# Tuning a nanobody against a Hyphomicrobiales heavy metal transporter

The landmark of this site is a histidine that lies on a helix, between two cysteines in the sequence. The target is a heavy metal transporter from Hyphomicrobiales, or possibly one domain of it, and the binder is a 120-residue nanobody. All structures and binding effects here are computed, and none has been tested experimentally.

Target sequence: MKRKENPMTTTTFTVPDMTCAHCEKTIRGAVSDALPGADVTIDLAAHSVTIDGDAAKAEEAMREAGYSPERAG

Starting nanobody: QVQLVESGGGMVQPGGSLRLSCAASGFTFSKVNMSWVRRAPGKGPEWVSTIYAYTDDTDYADSVKGRFTISRDNAKNTLYLQMNSLKPEDTALYYCAKQIGGARGLYAYWGQGTQVTVSS

Predicted structure:
């Protein structure tokens, strides 16, 4: 039985209320605080945040900062 | 429960200064965007300023830019608004607000307000 060697996955969220450059920076800060060293890619125009790491922690961090992330299939 | 209590308002002559405070509780203050909003007599709410979480970036309405400074002290869970060069047009009830996202005018909670009156 083979054990999963890397639990890290890439997850993309849609964040409709990320509407400005300040929002992008805050979300990057919130995710980096919760997941130090994780890769975070943000596309402000598409309202998307892509995380290489623990999706649940990233989602919680964004919600605590007052944003409304939704998993993009 | 979220509580926001504004203070520091009063009567002041044109050109004067006031410093408003907002004591916050019931949430992790350092992790949320905070705003000042004001309501002048006979008008709807007007966004004044926002300080953003994690970066402490600030943004201001054009009408107050250069005269007002928003700041926060995360150790004291307190938001501030330093108001300099006050004008009669600044007369309003000032509210501290917990902001939802970055959209101006979307706020989860606000306090009872503190009155600022600028007159001769």
């Amino acid at each position: 039985m083979k054990r999963k060697e890397n639990p890290m996955t890439t997850t993309t969220f849609t964040v409709p209320d990320m509407t400005c450059a300040h929002c992008e920076k805050t979300i990057r800060g919130a995710v980096s605080d919760a997941l130090p060293g994780a890769d975070v890619t943000i596309d402000l125009a598409a309202h998307s945040v892509t995380i290489d790491g623990d999706a649940a922690k990233a989602e919680e961090a964004m919600r605590e900062a007052g944003y409304s992330p939704e998993r993009a299939g | 429960q979220v509580q926001l209590v504004e203070s520091g308002g009063g009567m002041v002559q044109p050109g004067g200064s006031l410093r408003l405070s907002c004591a916050a509780s019931g949430f992790t203050f350092s992790k949320v965007n905070m705003s000042w909003v004001r309501r002048a007599p006979g008008k709807g709410p007007e966004w004044v300023s926002t300080i953003y979480a994690y970066t402490d970036d600030t943004d201001y309405a054009d009408s107050v830019k250069g005269r007002f400074t928003i700041s926060r002290d995360n150790a004291k869970n307190t938001l501030y608004l330093q108001m300099n060069s006050l004008k009669p047009e600044d007369t309003a009830l000032y509210y501290c607000a917990k902001q939802i996202g970055g959209a101006r005018g979307l706020y989860a909670y606000w306090g009872q307000g503190t009155q600022v009156t600028v007159s001769s």

Numbering is sequential along each chain, with no antibody scheme. At the start, the binder's CDR2 meets the helical surface running from target His22 to Asp33. CDR1 reaches target Glu64 and Tyr67, while CDR3 bonds to the backbone of target Gly66. Every change is made in the binder and judged against the reference, meaning the best design so far.

## Step 1: Tyr52→His, Asp57→Thr

After these CDR2 changes, the binder is predicted to bind far more loosely. Tyr52 normally rests against target Cys20 and His22, while Asp57 hydrogen-bonds to His22 and forms a salt bridge with target Lys25. The variant has no reliable pose, perhaps because it gives up the larger ring and the negative charge together.

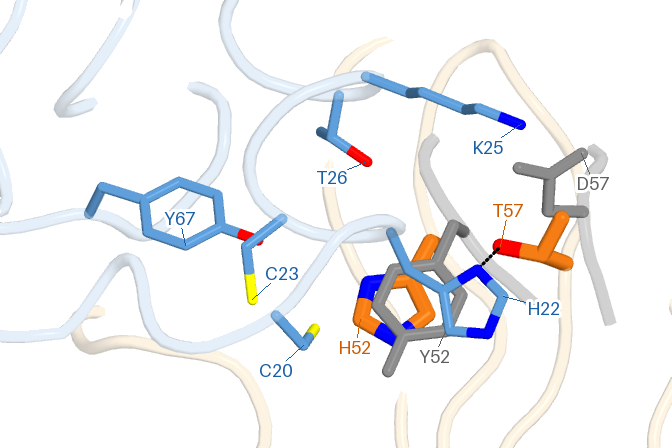
Tyr52→His and Asp57→Thr near target Cys20, His22 and Lys25, with old side chains gray, new ones orange and target residues blue. Only one of the repeated predictions is pictured each time, with dashes for its possible hydrogen bonds; a bond that most other predictions lack is treated as absent in the text.

## Step 2: Asp59→Thr

For the Asp59→Thr variant, predicted affinity improves. The CDR2 aspartate only grazes target His22, whereas threonine packs against it, plausibly because its methyl group suits the ring. This becomes the reference.

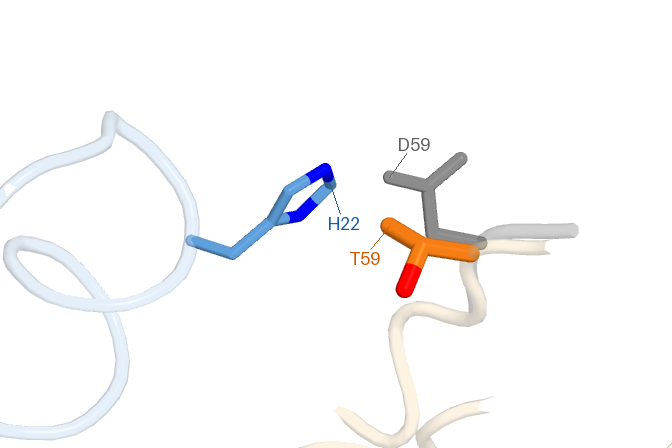
Asp59→Thr beside target His22.

## Step 3: Thr55→Trp, Ile100→Ser

Once these changes are in the sequence, affinity is expected to be much lower. Trp55 keeps the contact with target Lys25 and adds a hydrogen bond to its backbone, while position 100 stays marginal. Binder Lys31 even gains a salt bridge with target Asp33.

However, binder Ala53, Gly101 and Gly102 lose their backbone hydrogen bonds to target Thr26, Gly66 and Asp17, respectively. The new contacts may come at the price of poorly seated loops.

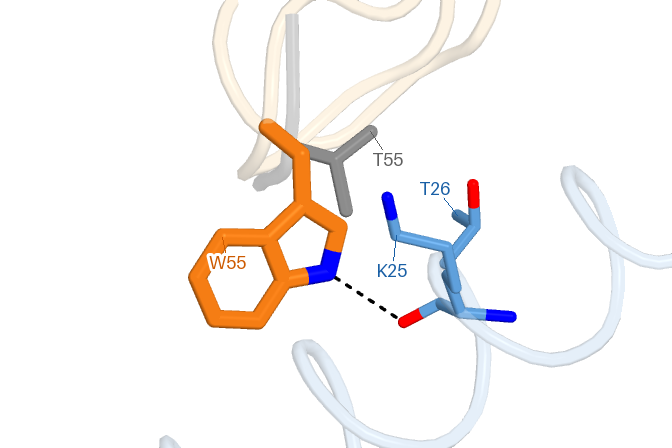
Thr55→Trp with target Lys25 and Thr26.

## Step 4: Val32→Ile, Tyr52→Asp, Ile100→Asn

These changes make the binder much worse in the prediction. Val32 and Ile100 only brush the target in the reference, but Tyr52 lies against target His22. Trading that ring for a short carboxylate is a reasonable suspect, though the variant offers no dependable pose to check.

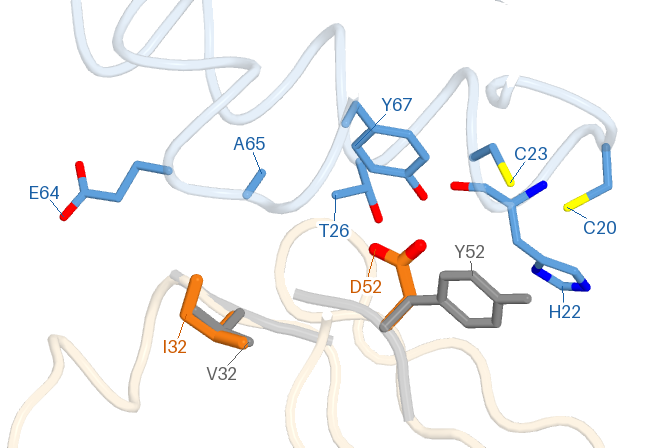
Tyr52→Asp and Val32→Ile, overlaid on the reference pose, near target His22 and Glu64.

## Step 5: Lys31→Arg, Thr59→Asp, Gln99→Glu

After this trio, modelled binding is far looser, and the binder's placement is uncertain. Asp59 undoes step 2, arginine reshapes the CDR1 partner of target Glu64, and Glu99 puts a charge near target Gly66. Their effects cannot be separated.

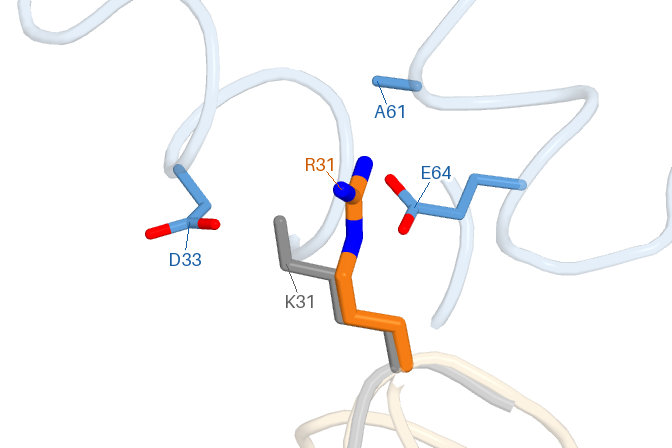
Lys31→Arg, overlaid on the reference pose, with target Asp33, Ala61 and Glu64.

## Step 6: Tyr52→Phe, Ala108→Ser

For this variant, computed affinity improves. Phe52 meets target His22 as tyrosine does, suggesting that the ring is useful and the hydroxyl dispensable. Position 108 in CDR3 has no lasting target contact before or after, although an indirect contribution is possible. Both changes carry forward.

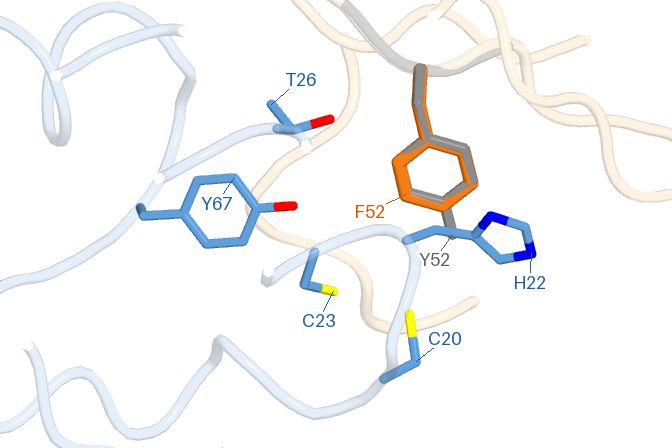
Tyr52→Phe among target Cys20, His22, Thr26 and Tyr67.

## Step 7: Tyr54→His, Gly101→Leu

With these two in place, predicted affinity is much lower, and no convincing pose emerges. In the reference, Tyr54 covers target Gly29 and Ala30 and hydrogen-bonds to target Asp33. Such small residues leave a flat patch on a helix, well suited to a broad ring. Histidine may cover it less well, and leucine may strain the backbone bond to target Gly66.

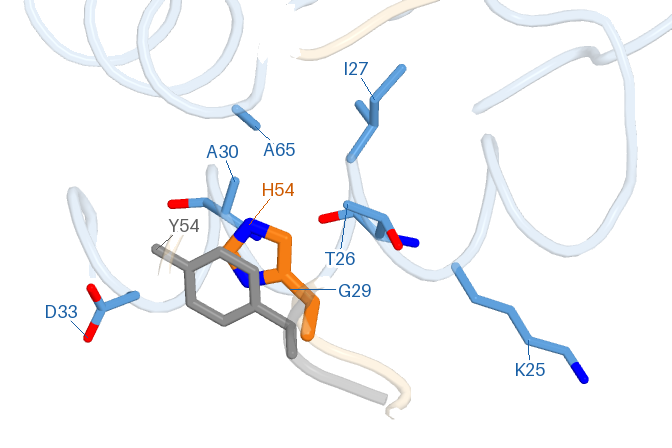
Tyr54→His, overlaid on the reference pose, by target Gly29, Ala30 and Asp33.

## Step 8: Val32→Asn

Val32→Asn is predicted to make the nanobody bind worse. The CDR1 valine hardly reaches target Glu64, while asparagine hydrogen-bonds to its backbone. That bond may not repay the cost of stripping water from an amide, or valine may help hold the loop's shape.

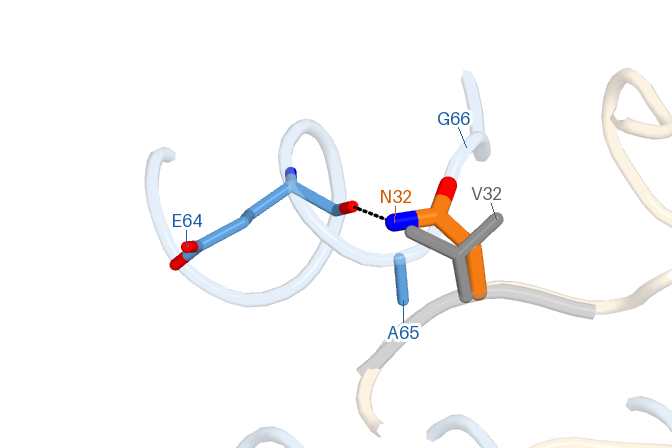
Val32→Asn beside target Glu64, Ala65 and Gly66.

## Step 9: Thr28→Arg, Phe52→Gln, Asp57→His

After these changes, the binder is expected to bind more loosely. Arg28 turns a hydrogen bond with target Glu64 into a salt bridge, but binder Lys31 switches its own bridge from Glu64 to target Asp33. Gln52 and His57 both retain target His22, while binder Thr59 loses it.

Binder Gln52, Val32 and Asn33 gain contacts with target Thr26, Glu64 and Ala65, respectively. These apparently fail to compensate for the rearrangement.

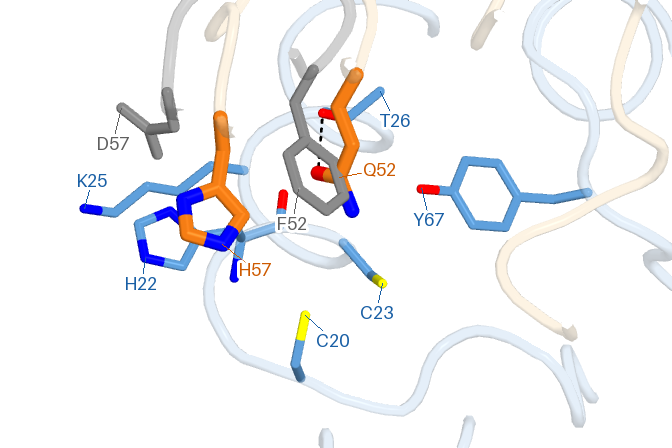
Phe52→Gln and Asp57→His around target His22, Lys25 and Thr26.

## Step 10: Phe52→Leu, Ile100→His, Gly102→Met

For this variant, predicted affinity declines sharply, with no trustworthy pose. Leucine removes the aromatic partner of target His22. Gly102 skims target Asp17, Thr19, Cys23 and Tyr67 in the reference, so methionine may also be short of room.

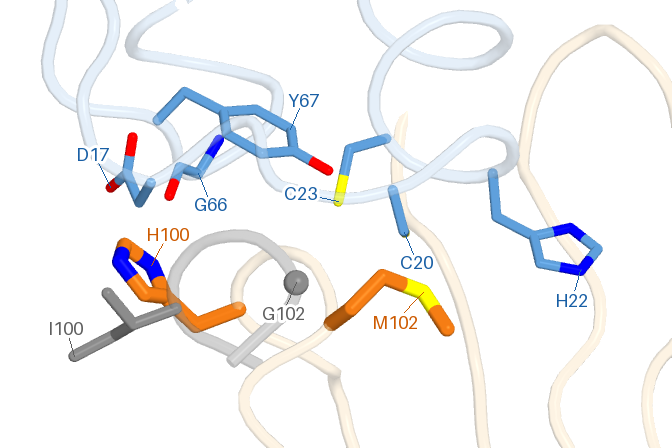
Gly102→Met and Ile100→His near target Asp17, Gly66 and Tyr67.

## Step 11: Lys31→Tyr

Once Tyr31 is in the sequence, expected affinity is much lower. Lys31 lies along target Glu64 and pairs with its charge, which neutral tyrosine cannot do. This change alone leaves the pose unresolved, suggesting that the charge, the slender shape or both matter.

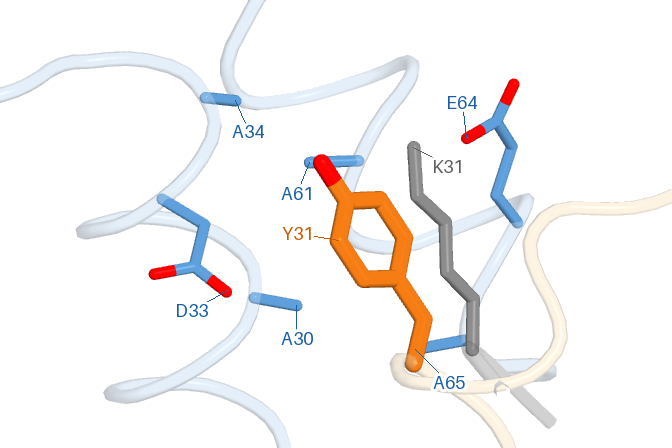
Lys31→Tyr near target Asp33 and Glu64.

## Step 12: Ala53→Asn, Tyr54→Gln, Gln99→Asn

Together, these changes make modelled binding much worse. Ala53 normally bonds through its backbone to target Thr26, a close approach that a larger side chain could obstruct. Gln54 gives up the ring over the target helix, while position 99 has little contact to lose. Without a reliable pose, the cause stays open.

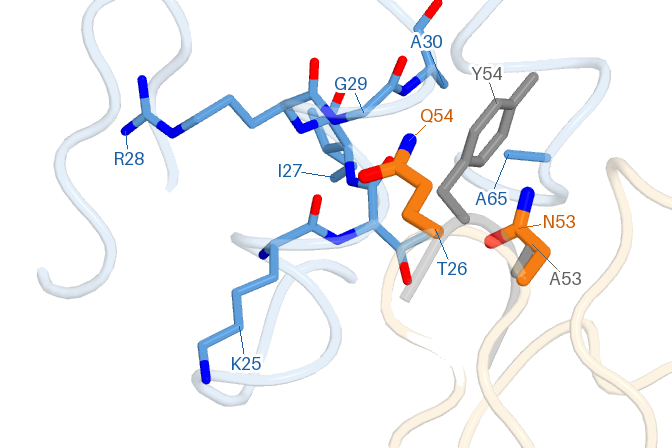
Tyr54→Gln and Ala53→Asn, overlaid on the reference pose, with target Thr26, Gly29 and Ala30.

## Step 13: Ala53→Gln, Asp57→Asn

After this pair, predicted binding is far looser, and the nanobody sits differently. Position 53 leaves target Thr26 to hydrogen-bond with Glu64, and position 57 leaves target His22 for Asp33. Added bulk and lost charge may each undermine the original arrangement.

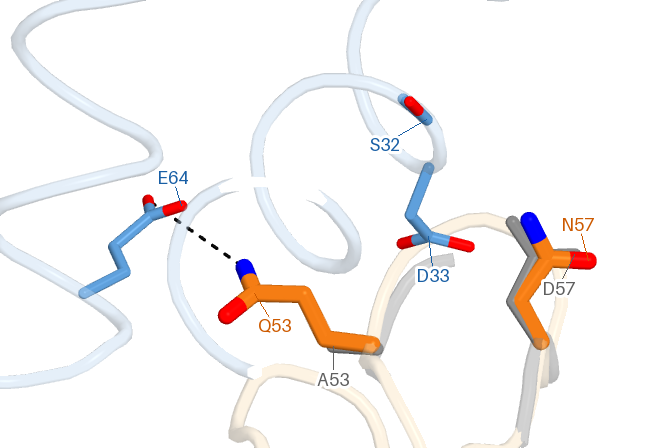
Asp57→Asn and Ala53→Gln near target Ser32, Asp33 and Glu64, with the reference overlaid on the variant's pose.

## Step 14: Asp56→Gly

For the Asp56→Gly variant, computed affinity declines. Neither residue makes steady contact with the target, so the contacts do not explain it. Glycine might leave CDR2 too flexible.

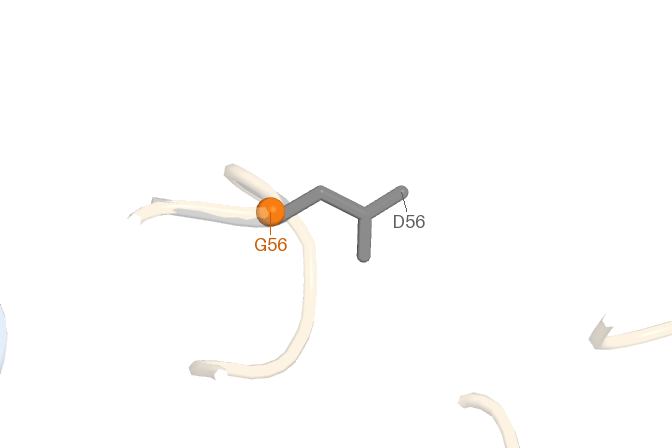
Asp56→Gly, with no target residue near enough to draw.

## Step 15: Lys31→Asn, Phe52→Gln, Tyr54→Thr

With these three in place, affinity is predicted to be much lower. The binder gives up its positive charge at target Glu64 and its rings at target His22 and Gly29. No clear pose remains, suggesting that these neutral polar side chains are collectively poor substitutes.

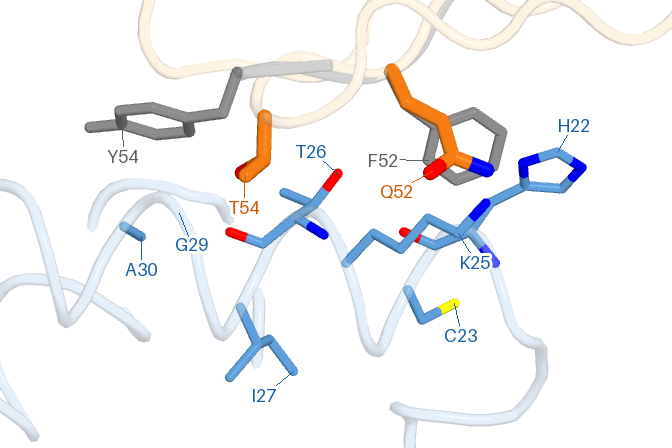
Tyr54→Thr and Phe52→Gln, overlaid on the reference pose, along target His22, Thr26 and Gly29.

## Step 16: Thr55→Ser, Gln99→Ala, Ile100→Val

These changes are predicted to make the nanobody bind better. Ser55 still rests on target Lys25, and CDR3 positions 99 and 100 still only brush target Gly66, so the contacts do not explain the gain. All three side chains shrink, which may let the loops settle more comfortably. All three join the reference.

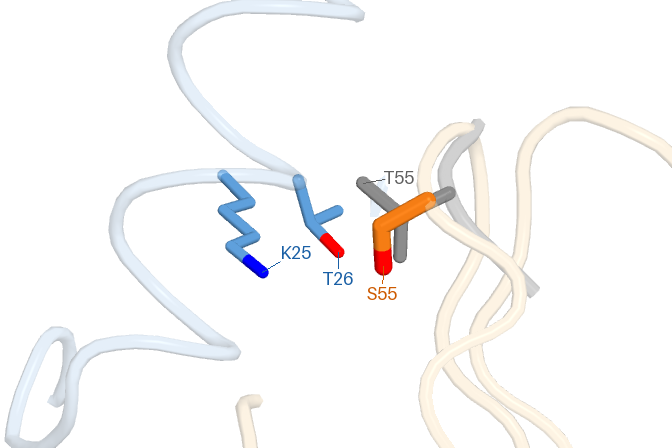
Thr55→Ser with target Lys25 and Thr26.

## Step 17: Asn33→Gly, Tyr54→Leu, Thr59→Ser

After these changes, the binder is expected to bind far more loosely, and it cannot be placed reliably. It loses the amide at its contact with target Tyr67, the phenol facing target Asp33 and a methyl group beside target His22. Any of these could contribute.

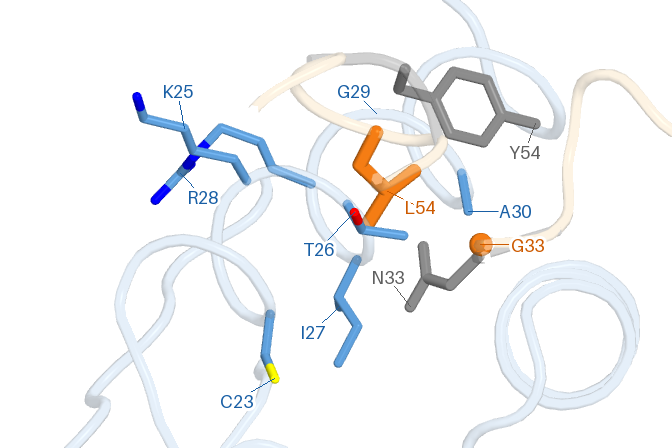
Tyr54→Leu and Asn33→Gly, overlaid on the reference pose, near target Thr26, Gly29 and Ala30.

## The best design

The step 16 design is best overall, with predicted binding far better than at the start. It carries Tyr52→Phe, Thr55→Ser, Asp59→Thr, Gln99→Ala, Ile100→Val and Ala108→Ser.

Final sequence: QVQLVESGGGMVQPGGSLRLSCAASGFTFSKVNMSWVRRAPGKGPEWVSTIFAYSDDTTYADSVKGRFTISRDNAKNTLYLQMNSLKPEDTALYYCAKAVGGARGLYSYWGQGTQVTVSS

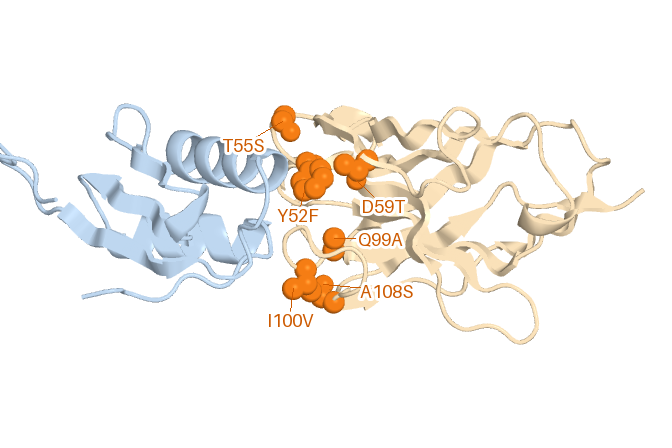
The final complex, with the target pale blue, the binder pale orange and the changed side chains as orange spheres.

## What this target wants

The predictions favor surrounding target His22 with an aromatic ring at binder position 52, threonine at 59 and aspartate at 57, which also pairs with target Lys25. Along that helix, they favor small binder residues at 53 and 55, with Tyr54 spanning target Gly29, Ala30 and Asp33. Binder Lys31 and Thr28 hold target Glu64, binder Asn33 bonds to target Tyr67, and binder Gly101 pairs with the backbone of target Gly66.

Single changes support keeping the binder's Lys31, Val32, Asp56 and Thr59, while the other preferences rest on combined changes and are less certain. The predictions argue against removing the CDR2 rings, neutralizing the salt bridges or adding bulk at 53, 55, 101 and 102. They also discourage chasing extra hydrogen bonds, since several variants gain one and still fare worse.